The target is a bacterial protein of the nucleotidyltransferase family, or possibly one domain of it.

Target sequence: MRYCNALVEGFRVENQTVLSKAFIKQTLLDNRQTLRKYGVKRIGLFGSYVRGTATVASDIDFLVELERLTFRDYMGLALFLEDLFQKDVDLVTPTSIKPGFKPYIEKEIEYVTEL

Its site combines a largely hydrophobic helical face (F71, Y74, M75, A78, L79), strands bearing D61, D90 and V92, and loops that include F46, D59, L69 and T95 to K98. The binder, a helical miniprotein of 76 residues, meets it mainly through its first two helices and the loop between them.

Starting binder: DKKKRIVIKFLKIFRKRFSKGRLSRDFMIRMFREMAEELDFDSDEFEEFLESSDDDDDEEFFEAFEVLLEKYIKKL

The two are predicted to dock like this:
């Protein structure tokens, strides 16, 4: 009977790695021209990746301030970020958040500087 | 079809955000209208739904929103 744990783990490593907070922030900064193309004024990281509780199943939670809230820019940015990180993203804008959750996000938000 | 894939992804994103309790009704309305304009849909059925919707039941609102998007996907 043959068992190939390395092959199964190889597939998972390529598609299921938990990204570090530092890598996410640096990757956003490296792509700042594309972010500006979508109208990003400011972008920050919150949720499990900031708290250190992210798993391979965790979405990356971004708070984004856009110059214009349009379907094209919102969807374009969401798709770009999902492709860039190979993970689902939760792309939240200030106006899309229910008021009761806003203070909790503001307490943990970590913005990417120098965009 | 590119339009179909875009609408499918839009629905997927909004389902996930709704399940997390992080999706306001106003944002859903705004984004549906923007999508309809960008993709050149007729939004009359959605606007009619808005006139009859109950402001207090976000789950019922989101369920109807899903049904409308799925109808559009089916036509594409």

All structures and binding changes here come from a model that predicts and scores interfaces, not from measurement. Each round alters the template, meaning the best design so far, and is compared with it.

## Round 1: R22K

Binder R22, in the loop, packs against target F46 and forms salt bridges with D61 and D90. With lysine there, the design ranks worse. The salt bridges survive but the F46 contact goes, suggesting that charge pairing is only part of this position's job.

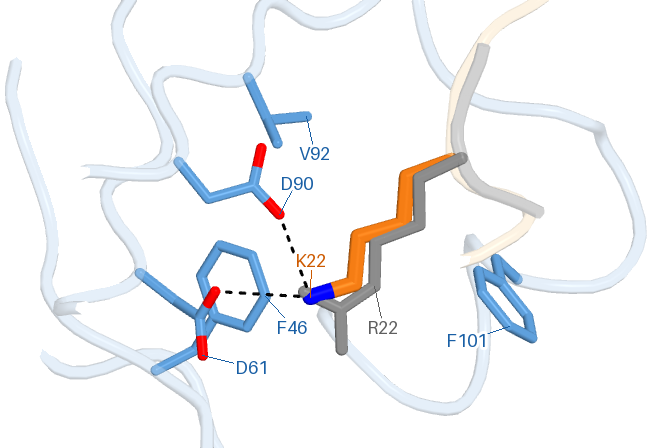
R22K beside target F46, D61 and D90, with the old side chain gray, the new one orange and target residues blue. Each close-up shows one of several predicted models, with close polar atoms joined by dashes; the text counts only contacts that most of the models share.

## Round 2: F10H and M35L

F10, in the binder's first helix, rests on target F71 and M75, while M35, in the second, also meets F71. The modelled interface deteriorates sharply, and no reliable pose emerges. A polar histidine may suit this greasy patch poorly, but the leucine could also be responsible.

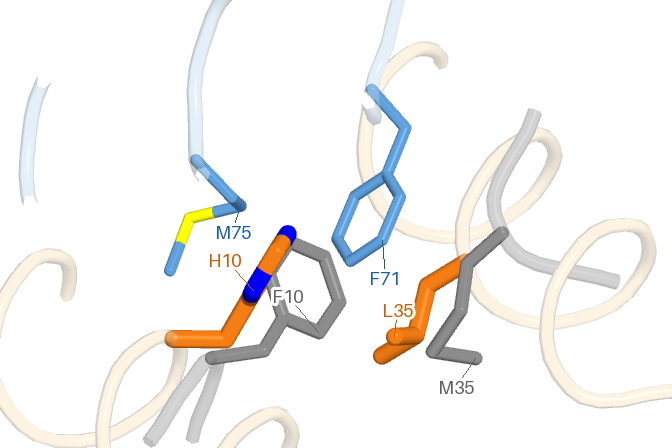
F10H and M35L with target F71 and M75.

## Round 3: K20H and S24A

Binder K20, in the first helix, pairs with target D59, D61 and D90, and loop residue S24 hydrogen-bonds to target S96, backbone to backbone. The score is essentially unchanged, and the template stays. Neither new residue keeps a steady contact, though gains elsewhere, including a salt bridge from binder R5 to target D83, may compensate.

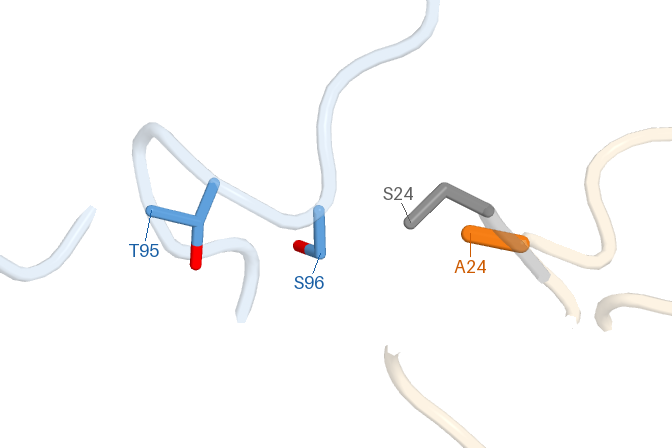
S24A with target T95 and S96.

## Round 4: F14Y

F14, in the binder's first helix, only grazes target Y74. Adding a hydroxyl is predicted to weaken binding. The tyrosine makes no lasting target contact; its polar tip may be awkward to bury, though the contacts do not settle this.

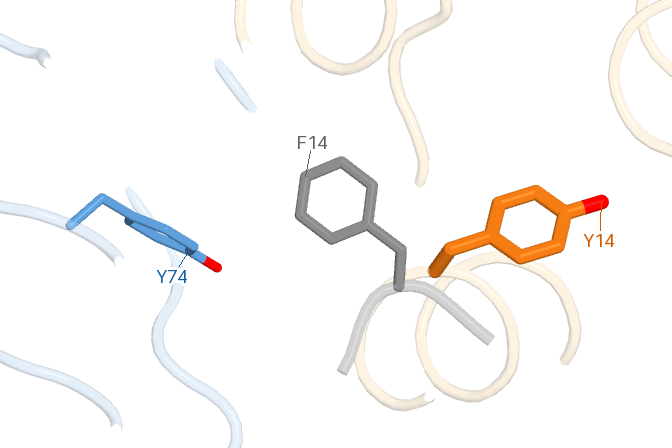
F14Y next to target Y74.

## Round 5: E34R and M35V

Binder E34 and M35, neighbours in the second helix, both lie against target F71. The variant is far inferior by the score, and the model cannot place it with confidence. Either the charge reversal or the shorter, helix-disfavouring valine could be the cause.

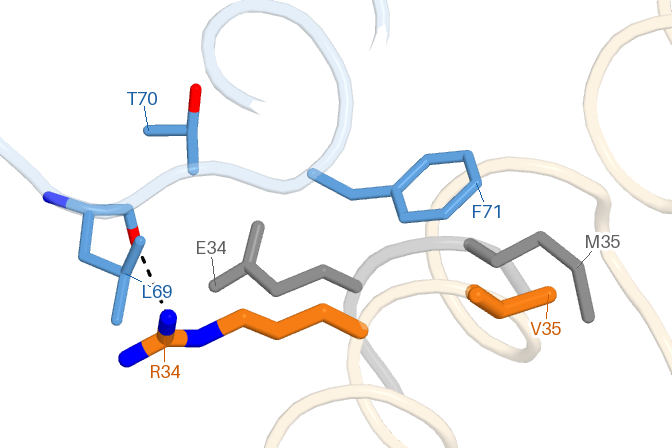
E34R and M35V with target L69, T70 and F71.

## Round 6: R17M and S24T

R17, in the binder's first helix, hydrogen-bonds to target Y74, S96 and the L91 backbone, contacts V92 and forms a salt bridge with D90. Binder S24 holds the backbone of target S96. The pair is predicted to bind better and enters the template.

M17 only brushes the arginine's former partners. T24 keeps the backbone bond, adds a hydrogen bond to the target's T95 backbone and packs against I97 and K98. A better-seated loop may help, as may no longer burying a charge, but the two effects cannot be separated.

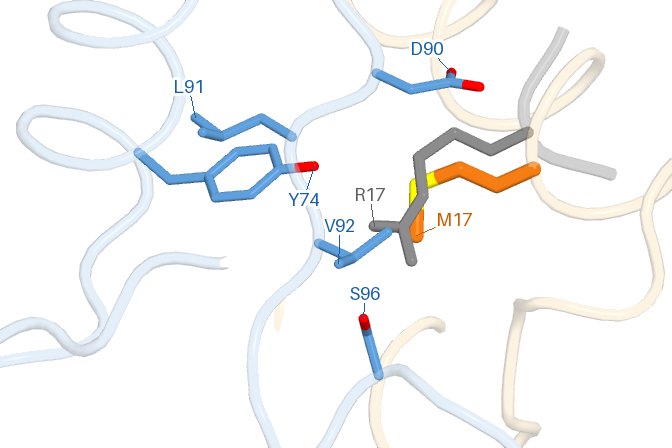
R17M among target Y74, D90, L91, V92 and S96.

## Round 7: K16W and E34Y

Binder K16, in the first helix, forms salt bridges with target D59 and D88, while E34 touches target T70 and F71. This aromatic pair ranks worse. W16 hydrogen-bonds to target D59 and lies against D90, and Y34 meets L69 and F71. The new packing may not repay the lost charge pairing or binder R30's lost hold on target L69.

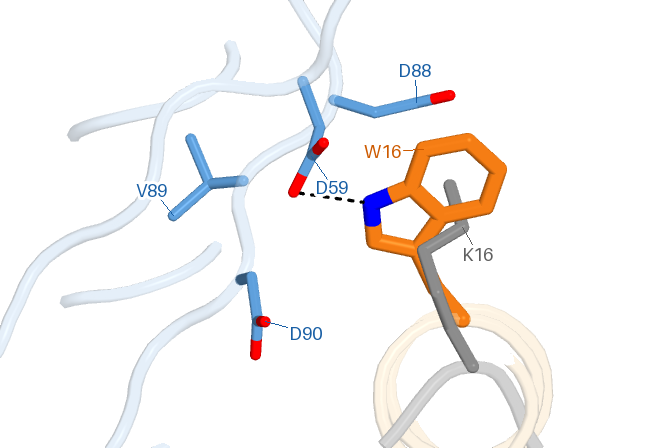
K16W with target D59, D88 and D90.

## Round 8: M31W

M31, in the binder's second helix, nestles against target L69, F71 and Y74. Tryptophan is predicted to weaken binding greatly. It touches the same residues, but binder T24 loses its hydrogen bonds to target T95 and S96. The bulky ring probably wedges the binder out of position.

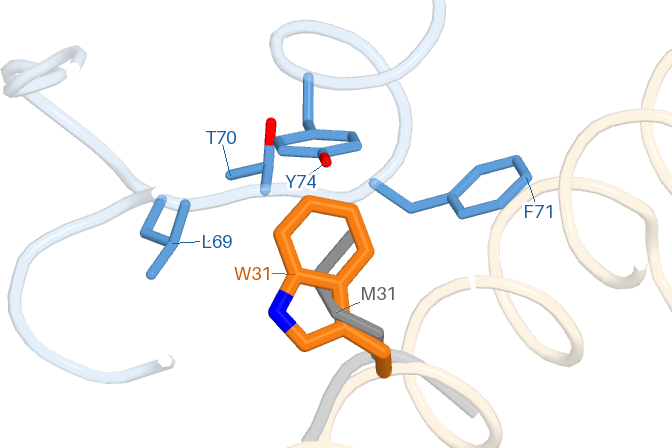
M31W against target L69, F71 and Y74.

## Round 9: R22M

Binder R22 still contacts target F46 and pairs with D61 and D90. With methionine, the modelled interface improves, and the replacement is carried forward. M22 gives up the salt bridges but packs against target F46 and V92, and binder M17 now reaches V92 too. Hydrophobic packing seems to matter more here than charge, consistent with the lysine result.

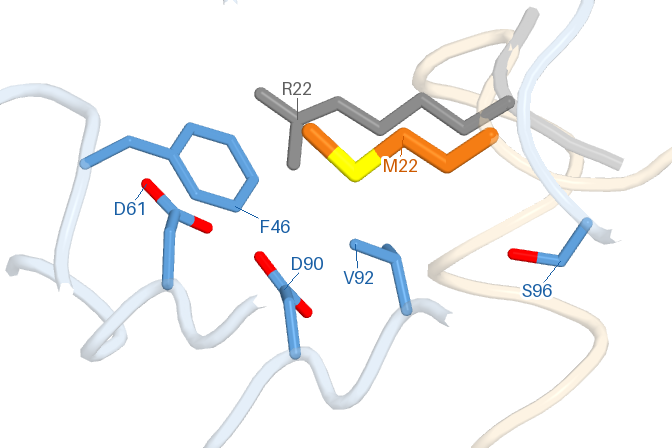
R22M with target F46, D61, D90 and V92.

## Round 10: M22G

This replacement removes the binder side chain covering target F46 and V92. The design ranks much worse. Glycine makes only glancing contact with target S96 to K98 and F101, and binder M17 loses V92. The small hydrophobic cluster apparently comes apart, and the loop may also become floppier.

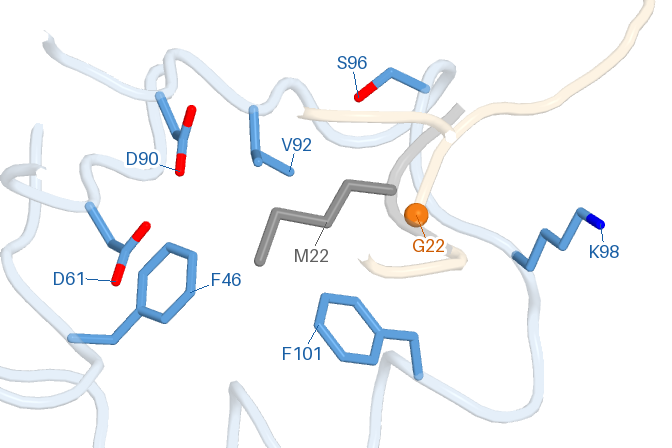
M22G with target F46, V92, S96, K98 and F101.

## Round 11: I6A and M35W

Binder I6, in the first helix, touches target F71 and M75, and binder M35 touches F71. The variant is predicted to bind far worse. A6 scarcely reaches M75, while W35 stays on F71. A gap at one position, crowding at the other, or both could explain it.

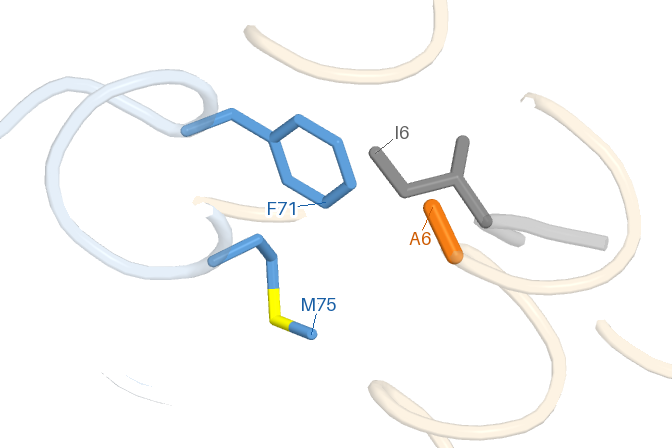
I6A with target F71 and M75.

## Round 12: M22H and M31L

Binder M22 covers target F46 and V92, and M31 sits against target L69, F71 and Y74. The result is inferior by the score. L31 keeps those partners, whereas H22 shifts to target I97 and F101 and bonds to the K98 backbone. Leaving F46 and V92 is a plausible cost, although the leucine may contribute.

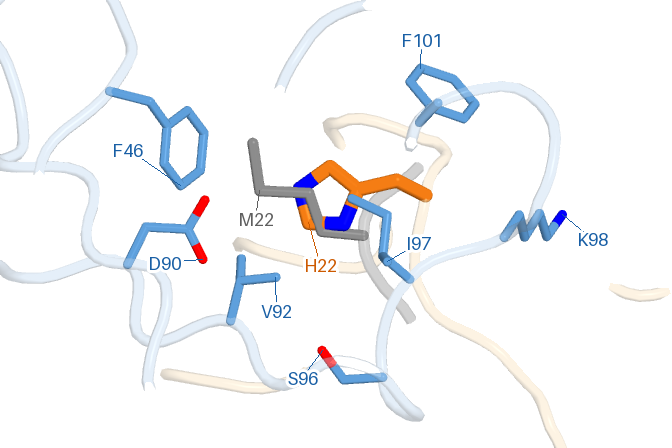
M22H with target F46, V92, I97, K98 and F101.

## Round 13: M35E

Here binder M35, resting on target F71, changes alone. The modelled interface deteriorates badly. Glutamate still touches F71, but binder I6 and K9 lose target M75, and K9 loses its salt bridge to E82. A charge in this hydrophobic cluster probably disturbs how the helices sit.

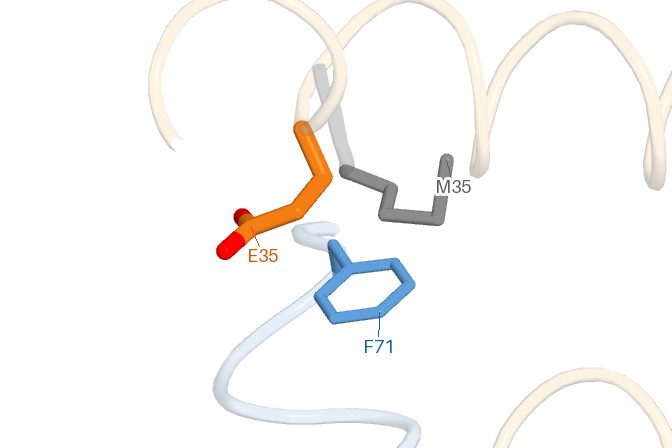
M35E beside target F71.

## Round 14: F14W

In the current template, binder F14 packs against target Y74. Tryptophan ranks far worse. It hardly contacts Y74, and binder I6 and K16 lose target M75 and D88, respectively. Taken with the tyrosine result, this suggests little room for anything larger than phenylalanine.

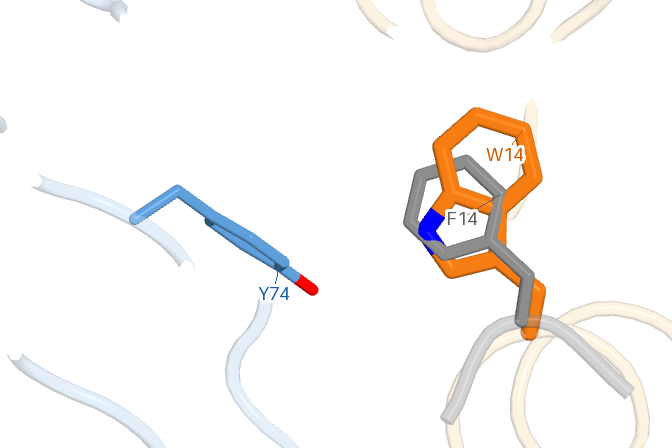
F14W next to target Y74.

## Round 15: R30T

R30, in the binder's second helix, leans on target L69. Threonine leaves predicted binding about level, so the template is retained. The shorter side chain hardly reaches L69, implying that this contact contributes little.

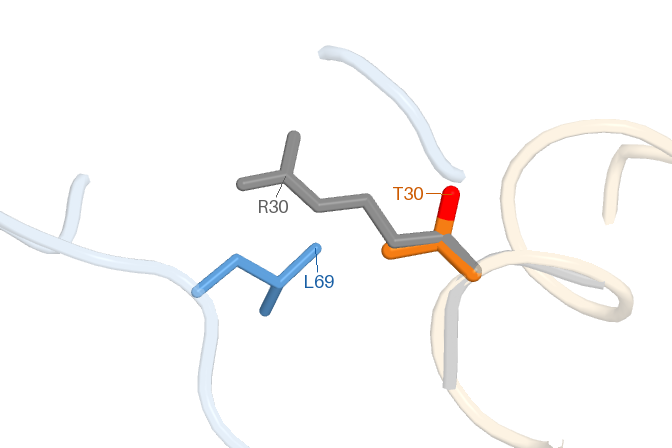
R30T near target L69.

## Round 16: I13M

Binder I13, in the first helix, contacts target M75. Methionine is predicted to strengthen binding and joins the template. It keeps M75 and extends to target Y74 and A78. A longer, unbranched chain probably fills this hydrophobic space more completely.

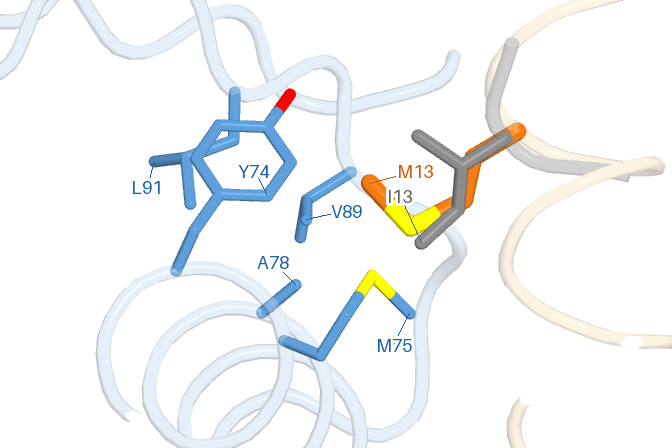
I13M with target Y74, M75 and A78.

## Round 17: K16R and E34Q

Binder K16 pairs with target D59 and D88, and E34 lies against target T70 and F71. The design ranks about the same, and neither replacement is kept. R16 adds salt bridges to target E82 and D90, and Q34 hydrogen-bonds to the L69 and F71 backbones. These polar gains may merely replace bonds to water, or be offset by losses such as binder I6's contact with target L79.

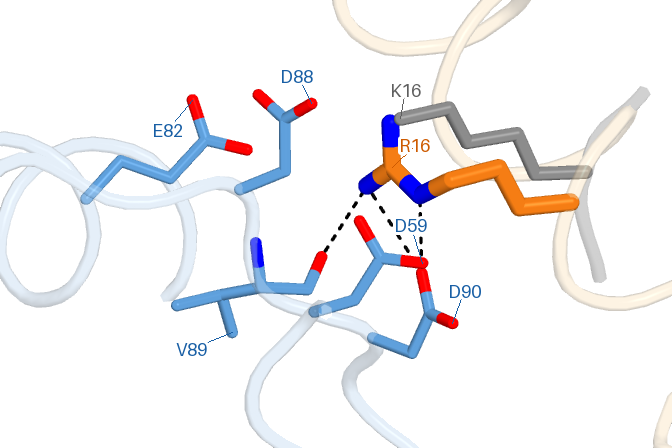
K16R with target D59, E82, D88 and D90.

## Round 18: F27N

F27, in the binder's second helix, spans target L69, Y74, T93, T95 and S96. With asparagine, the design is predicted to bind much worse. Only the S96 contact remains, so the small polar side chain likely leaves a hollow where the ring sat.

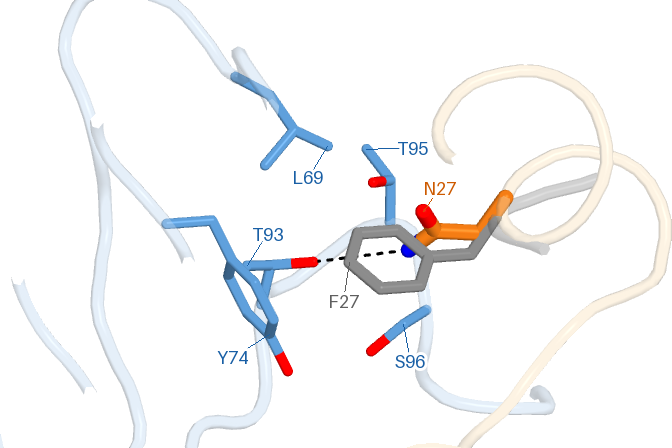
F27N with target L69, Y74, T93, T95 and S96.

## What the target wants

The best design comes from round 16 and carries I13M, R17M, R22M and S24T. It ranks far better than the start, with a confidently predicted interface.

Final binder: DKKKRIVIKFLKMFRKMFSKGMLTRDFMIRMFREMAEELDFDSDEFEEFLESSDDDDDEEFFEAFEVLLEKYIKKL

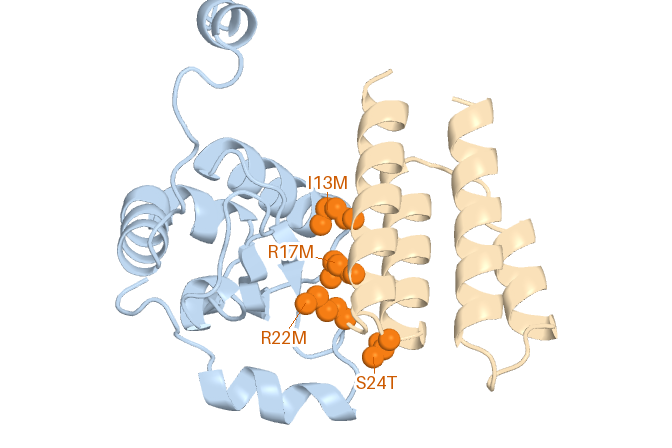
The final complex, with the target pale blue, the binder pale orange and side chains that differ from the start as orange spheres.

The predictions favor closely fitted hydrophobic side chains over the target's helical face: methionine at binder positions 13, 31 and 35, and phenylalanine at 14 and 27. Binder I6 and F10 also cover target F71 and M75, though neither was changed alone.

In the binder's loop, the predictions favor methionine at 22, packed against target F46 and V92. Methionine at 17 and threonine at 24, which bonds to the target backbone at T95 and S96, are favored as a pair. Binder K16 and K20 complement the target's acidic rim, but extra salt bridges bring no evident gain, and position 30 tolerates threonine.

The changes to avoid, by these predictions, are larger rings at binder positions 14 and 31, a negative charge at 35, and side chains at 22 or 27 too small or too polar to maintain the packing.